# Editing a two-helix face against a CheX-like domain

The target is a chemotaxis phosphatase CheX-like domain-containing protein from Desulfuromonas.

Target sequence: MQEFEQILQEKITSVLAETLENMAFLDVDESSREELEELDGKRLSVTLMVAKPILLEMRLEMGEELLMQVVETVYTMDRDEITEQQVEDLLAEFLNTLAGRFMAEVLPEDQTFALNLPEINQGDDFSETDSHSYYYLADELPVIVELTSANGDELAELLSDS

Starting binder, our first template: SRLERFEALLRELFPETLERFHRQGIPPEEARRRLLDALAYHAVALSRIAGEREVARAAARLEPGIEEAIRRYARLYRRR

Modelled complex:
Amino acid sequence: MQEFEQILQEKITSVLAETLENMAFLDVDESSREELEELDGKRLSVTLMVAKPILLEMRLEMGEELLMQVVETVYTMDRDEITEQQVEDLLAEFLNTLAGRFMAEVLPEDQTFALNLPEINQGDDFSETDSHSYYYLADELPVIVELTSANGDELAELLSDS
Amino acid sequence: SRLERFEALLRELFPETLERFHRQGIPPEEARRRLLDALAYHAVALSRIAGEREVARAAARLEPGIEEAIRRYARLYRRR
Repeated sequence: MQEFEQILQEKITSVLAETLENMAFLDVDESSREELEELDGKRLSVTLMVAKPILLEMRLEMGEELLMQVVETVYTMDRDEITEQQVEDLLAEFLNTLAGRFMAEVLPEDQTFALNLPEINQGDDFSETDSHSYYYLADELPVIVELTSANGDELAELLSDS
Repeated sequence: SRLERFEALLRELFPETLERFHRQGIPPEEARRRLLDALAYHAVALSRIAGEREVARAAARLEPGIEEAIRRYARLYRRR
């Protein structure tokens, strides 16, 4: 296995686990595409572009049921109080936090980064060869993180310097 | 009320979170940072839909329990 891919997986797993613990008090377990394909239920996705120092797209996909559980916790709401907008807003906040933590983890302490605003329910068909997808379960519900770089060499070099 | 649910939920979740931290080997100083960060996050989030002053008072009521839980955690951690 490429050392680069293992490093990327470890960093994504770490920042995802910390984000889910902080916002939802949940563990995350590594999983596989095959395992997640067997799960039923609606999923929502959001994408965000890292504009600096490299052009990197991050996509977060989460089961709707998981998002509902997190909204209940974060806003101390009953299920019948939750709106679709709140669910989408939470998903966008999740990705923004995840992206910020990831960039802080991989960049030198004194280097800054820039994130564009998250975009909900993108229907992107990512069939790019430079995409890296990671599959997880949180409370037995699906979480998928996908990174797509405009230039794979730049992403690899970023991780090598970290 | 929403504030009562906020306090009750966090009092339930913080001990469970510390049990997970113990299994993960998280040092007490980091565990404290993570719990206080989580408290701050949830207080800010709830303030968006409830009275900011009331939420801050509820969060302040939780802090002594967090500090006591961290002291117990530190004793448990040292026995590992």

Everything here, the structures as well as the binding outcomes, is computed; none of it has been measured.

## F6E, F21L and I49V

Introduce F to E at position 6, F to L at position 21 and I to V at position 49, and what you get is a large predicted decline in binding. The template stays as it was.

In the template, F6 and F21 sit on the binder's helix 1, against the target's T76 and E21. I49, on helix 2, rests on the target's Y75. With the three replacements in, the model no longer settles on a trustworthy docked arrangement, so there are no new contacts to read. One likely contributor is F6E, which puts a charge where a greasy ring had been. The three came together, though, so none can be blamed alone.

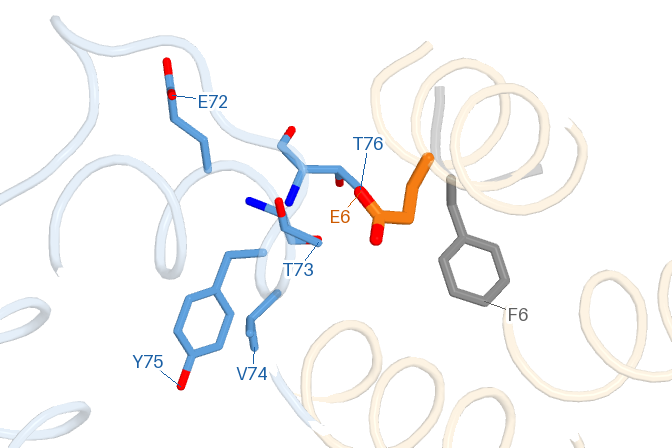
Close-up of F6E laid onto the earlier design's pose, with the old side chain in gray, the new one in orange and target residues E72, T73, V74, Y75 and T76 in blue. Throughout, dashed lines are the polar contacts of just the one model drawn; some don't hold up in repeat predictions, and the text doesn't count them.

## Y41R and R48G

Let's talk about Y to R at position 41 with R to G at position 48. The pair is predicted to hurt binding to the target badly, and the template is kept.

Both positions are on helix 2, and both reach the target's E93. Y41 packs on E93, M23 and V74 and hydrogen-bonds to E93. R48 forms a salt bridge with E93 and a hydrogen bond to Y75. In the mutant, the prediction gives no dependable placement of the binder. Glycine has no side chain, so R48G must give up that salt bridge, which probably matters. Y41R brings a positive charge of its own, but evidently the pair together doesn't compensate.

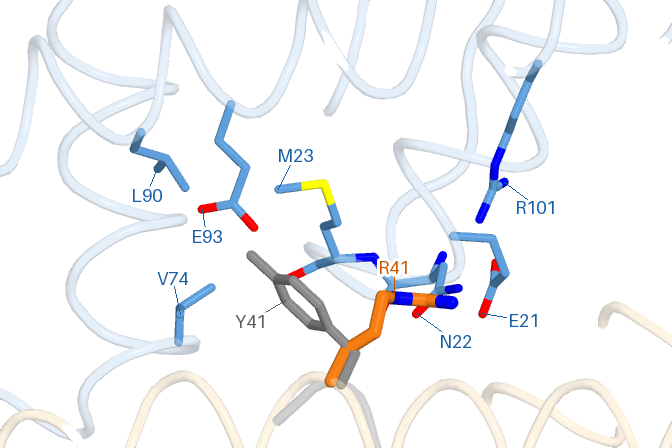
Close-up of Y41R laid onto the earlier design's pose, with target residues E21, N22, M23, V74, L90, E93 and R101.

## F6V, L13F and R48Y

Once the variant with F to V at position 6, L to F at position 13 and R to Y at position 48 is considered, binding is expected to decrease sharply relative to the template, which carries on unchanged.

F6 covers the target's T76, L13 lies against the target's F25, and R48 pairs with E93 while hydrogen-bonding to Y75. None of these contacts can be traced in the mutant, because its predicted pose isn't reliable. Tyrosine is polar but uncharged, so it can't replace the arginine's salt bridge to E93; that may be part of the loss. What F6V and L13F contribute separately, we can't tell.

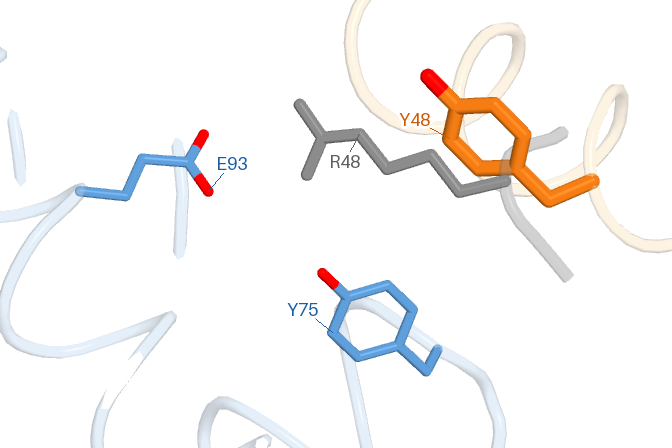
Close-up of R48Y laid onto the earlier design's pose, with target residues Y75 and E93.

## R2S, L10F and H42G

Swapped into the template, the change of R to S at position 2, L to F at position 10 and H to G at position 42 strongly impairs predicted binding to the target. We keep the template.

R2, near the start of helix 1, hydrogen-bonds to the backbone of the target's Y75 and T76 and forms a salt bridge with E81. L10 packs on F25. H42, on helix 2, hydrogen-bonds to the backbone of N22 and M23 and also packs on M23, F25 and V74. The mutant has no pose we can trust. H42G removes a whole side chain that does both polar and packing work, a plausible reason for trouble, but the three replacements aren't separated.

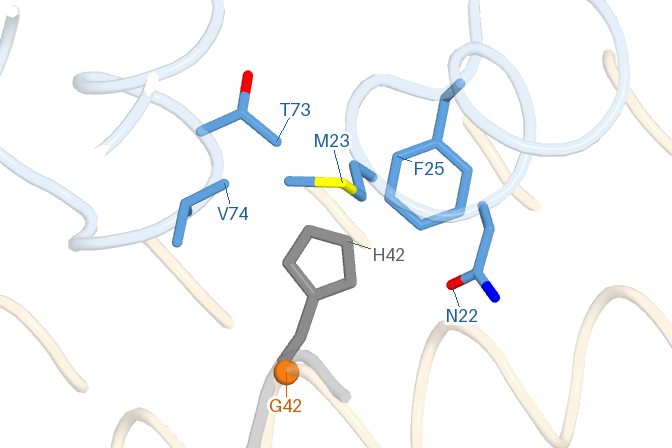
Close-up of H42G laid onto the earlier design's pose, with target residues N22, M23, F25, T73 and V74.

## R5M and R20P

Evaluated next: R to M at position 5 and R to P at position 20. This binder is predicted to bind far more weakly than the template, so the template stands.

Both arginines are on helix 1 and both face acids. R5 forms a salt bridge with the target's D78. R20 does the same with E21 and D27, packs on D27, and hydrogen-bonds to the backbone of F25. The model can't place the mutant with confidence. Both replacements discard a positive charge that had acidic partners, and that is the simplest inference for the drop. Proline is also a poor fit inside a helix.

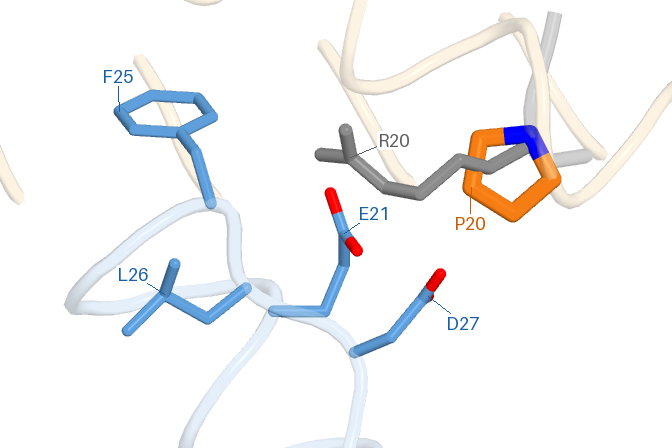
Close-up of R20P laid onto the earlier design's pose, with target residues E21, F25, L26 and D27.

## R2A, R20A and R33Y

Introduce R to A at position 2, R to A at position 20 and R to Y at position 33, and what you get is another steep decline in predicted binding. The template doesn't move.

We've met R2 and R20 and their contacts: R2 with E81 and the backbone of Y75 and T76, R20 with E21, D27 and F25. R33, on helix 2, adds a salt bridge with the target's E18. The mutant's docking is again too uncertain to interpret. Here three positive charges vanish at once from a surface facing acids, which likely costs attraction. How the cost divides among the three is unknown.

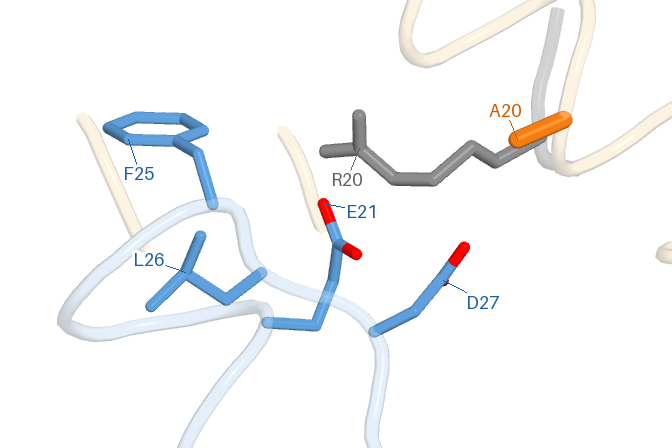
Close-up of R20A laid onto the earlier design's pose, with target residues E21, F25, L26 and D27.

## R2F and H42V

Let's talk about R to F at position 2 and H to V at position 42. Together they are predicted to hurt binding to the target severely, and the template remains in place.

In the template, both side chains hydrogen-bond to the target's backbone: R2 at Y75 and T76, H42 at N22 and M23. The mutant yields no believable pose. Phenylalanine and valine can still pack, but neither side chain can hydrogen-bond, so greasy bulk probably isn't enough at these two places. That's an inference about the pair, not about either one.

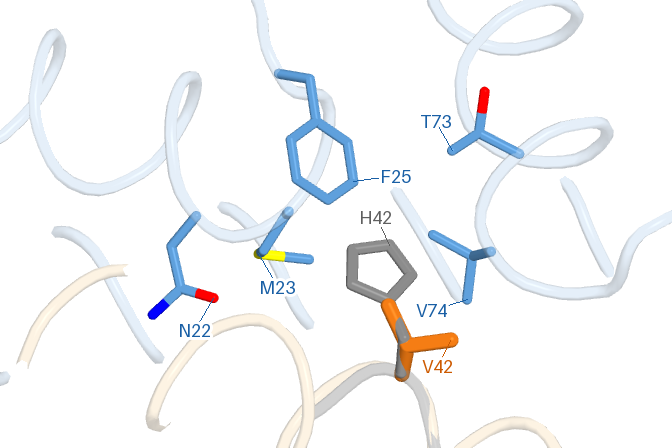
Close-up of H42V laid onto the earlier design's pose, with target residues N22, M23, F25, T73 and V74.

## R5M and F21Y

Once the variant with R to M at position 5 and F to Y at position 21 is considered, binding is expected to decrease greatly relative to the template. The template is retained.

R5 has its salt bridge with the target's D78, and F21 rests on the target's E21, which happens to share its number. The mutant can't be docked with any certainty. Methionine has no charge to offer D78, a reasonable suspect. F21Y keeps the aromatic ring and adds a hydroxyl, and we have no contact evidence on how that is received.

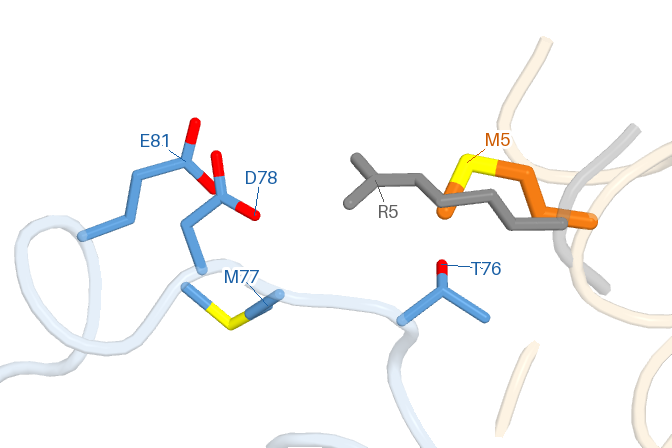
Close-up of R5M, with target residues T76, M77, D78 and E81.

## F21L and L46Y

Swapped into the template, the change of F to L at position 21 and L to Y at position 46 markedly impairs predicted binding to the target, so we go on with the same template.

F21 sits against the target's E21. L46, on helix 2, only grazes V74, Y75 and T76. The mutant's pose is unreliable. Tyrosine is larger and more polar than leucine, and may not suit the spot L46 occupies, but such light contacts in the template don't really explain so big a fall.

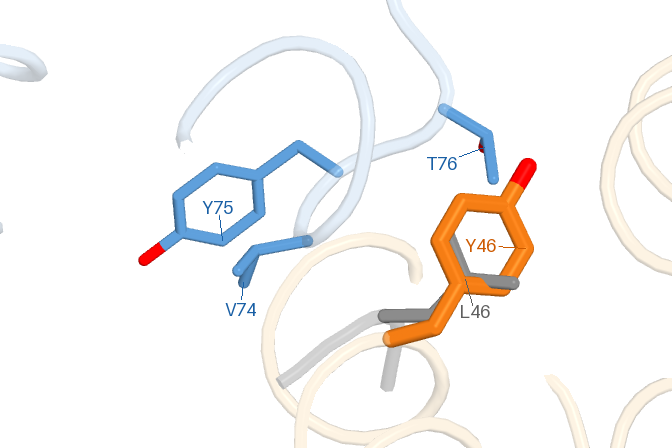
Close-up of L46Y laid onto the earlier design's pose, with target residues V74, Y75 and T76.

## L10V and T17A

Evaluated here: L to V at position 10 and T to A at position 17. This binder is predicted to bind much more weakly than the template, which we keep.

L10 packs on the target's F25, while T17, further along helix 1, makes only slight contact with E21 and F25. No firm pose comes back for the mutant. Both replacements are smaller than what they replace, so some coverage near F25 may be lost. Still, the size of the drop is more than these contacts can account for.

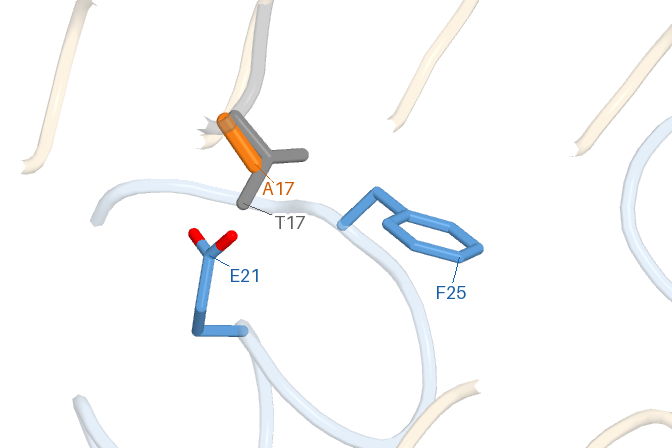
Close-up of T17A, with target residues E21 and F25.

## F14T, Y41F and L46Y

Introduce F to T at position 14, Y to F at position 41 and L to Y at position 46, and what you get is a decline in predicted binding, clear but less drastic than those before it. The template stays.

F14 packs on the target's F25. Y41 packs on M23, V74 and E93 and hydrogen-bonds to E93; L46 is the light toucher from before. The mutant's pose is still not dependable. Y41F keeps the ring but drops the hydroxyl, so its side chain can't hydrogen-bond to E93. That may count against it, alongside the lost ring at F14.

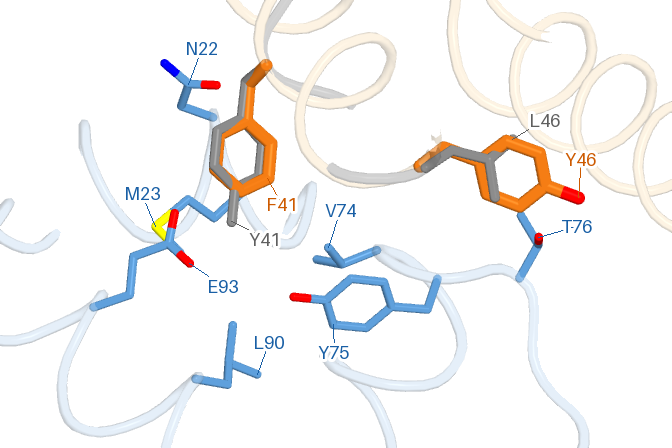
Close-up of Y41F and L46Y laid onto the earlier design's pose, with target residues N22, M23, V74, Y75, T76, L90 and E93.

## P15E, E52P and A69L

Let's talk about P to E at position 15, E to P at position 52 and A to L at position 69. Together they are predicted to help binding to the target, and this mutant becomes the new template.

Position 15 is on helix 1; 52 and 69 are on helix 3. None has a steady target contact, before or after. The changes appear elsewhere: the backbone of D37 gains a hydrogen bond to the target's N22, L46 now packs on Y75, and Y41 lets go of V74. Perhaps the replacements act through the binder's own fold, but the contacts don't show how, or which one matters.

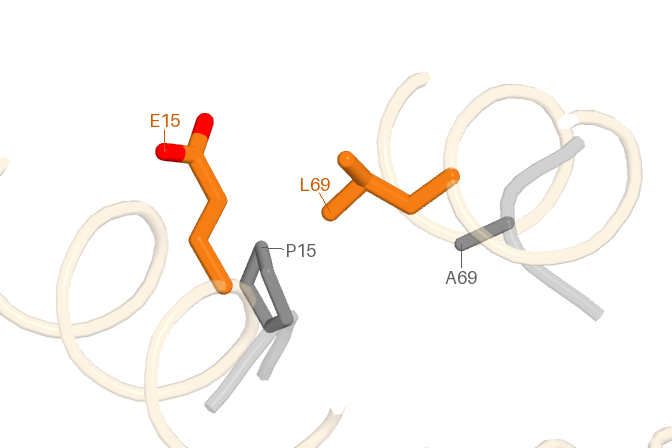
Close-up of P15E and A69L; no target residue is close enough to be drawn.

## A38P and Y41E

Once the variant with A to P at position 38 and Y to E at position 41 is considered, binding is expected to decrease heavily relative to the new template, which is kept.

Both sit on helix 2. A38 packs on the target's F25; Y41 packs on M23 and E93 and hydrogen-bonds to E93. The mutant loses any confident placement. Y41E sets a negative charge where the target already has one, at E93, so repulsion is a fair guess. A38P puts a proline within a helix, and its share can't be separated.

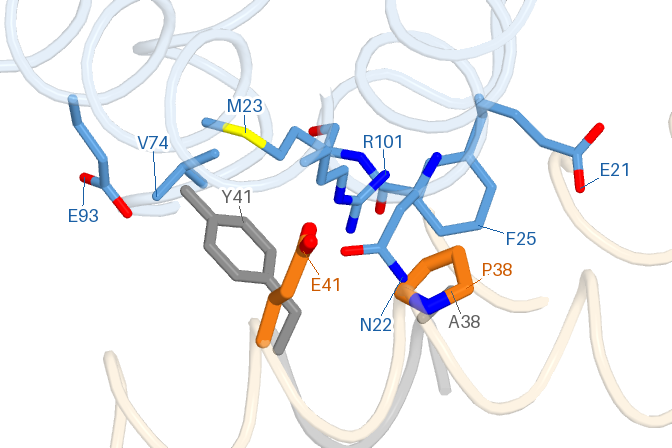
Close-up of Y41E and A38P laid onto the earlier design's pose, with target residues E21, N22, M23, F25, V74, E93 and R101.

## F14H, R20L and R48E

Swapped into the template, the change of F to H at position 14, R to L at position 20 and R to E at position 48 greatly impairs predicted binding to the target. The template holds.

F14 packs on the target's F25. R20 now pairs with D27 alone, while still hydrogen-bonding to the backbone of F25. R48 has its salt bridge with E93. The mutant's pose can't be relied on. R20L erases one positive charge and R48E reverses another beside an acid, which likely weakens the attraction.

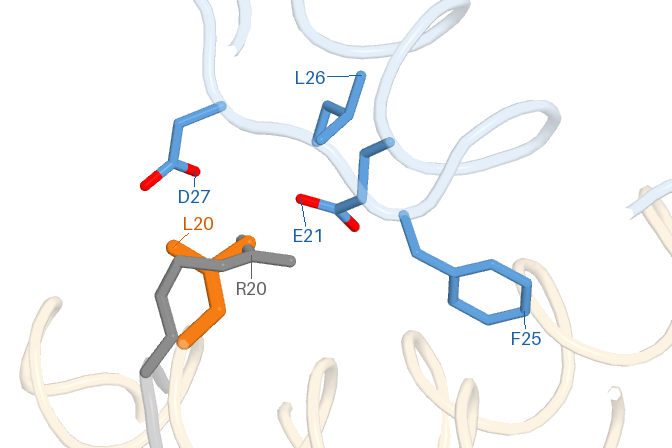
Close-up of R20L laid onto the earlier design's pose, with target residues E21, F25, L26 and D27.

## L10M and R34K

Evaluated last: L to M at position 10 and R to K at position 34. This binder is predicted to bind more strongly than the template, and it takes over as the best design.

M10 still packs on the target's F25, as L10 did; both side chains are greasy and similar in size. On helix 2, R34 had a salt bridge with E21, whereas K34 merely brushes N22. R20 picks up the bridge to E21 and gives up the one to D27, and the D37 backbone hydrogen bond to N22 goes. These are trades rather than clear gains, so the contacts don't explain the improvement.

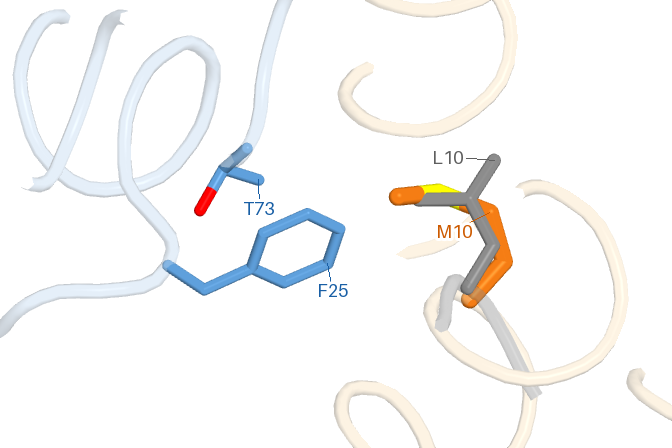
Close-up of L10M, with target residues F25 and T73.

## The final design

The overall best is the L10M and R34K mutant, which also carries P15E, E52P and A69L. It is predicted to bind far better than the starting design.

Final binder: SRLERFEALMRELFEETLERFHRQGIPPEEARRKLLDALAYHAVALSRIAGPREVARAAARLEPGIEELIRRYARLYRRR

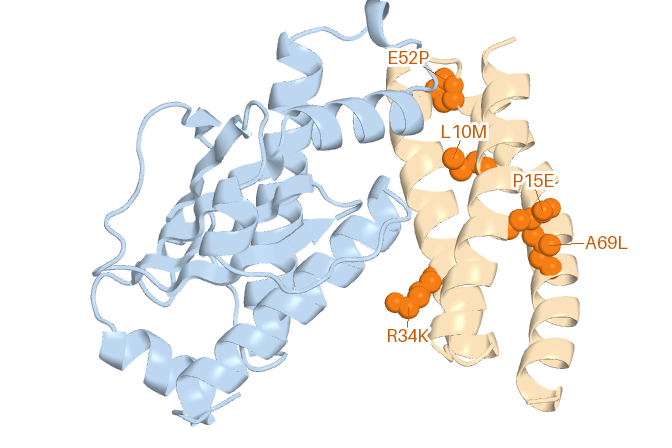
The whole final complex, with the target in pale blue, the binder in pale orange and the side chains that differ from the start as orange spheres.

## What this target wants from a binder

The predictions favor positive side chains facing the target's acids: R5 toward D78, R20 toward E21 or D27, R48 toward E93. Every mutant that removed one of these charges fell, always with other replacements alongside. R2 and H42 also seem worth keeping, since their side chains hydrogen-bond to the target's backbone.

Around the target's F25, the predictions favor greasy side chains at 10, 13 and 14, with small A38 beside them. Position 10 accepts methionine in a successful pair; phenylalanine and valine appeared only in failing groups. At 41, tyrosine both packs and hydrogen-bonds to E93, and arginine, phenylalanine and glutamate all sat in mutants that fell.

What to avoid, then: acids facing E93, prolines within the contacting helices, and uncharged stand-ins for the paired arginines. Positions away from the interface are worth exploring too, because one of the gains came from there. Since no replacement was tried alone, treat each of these as a lead, not a rule.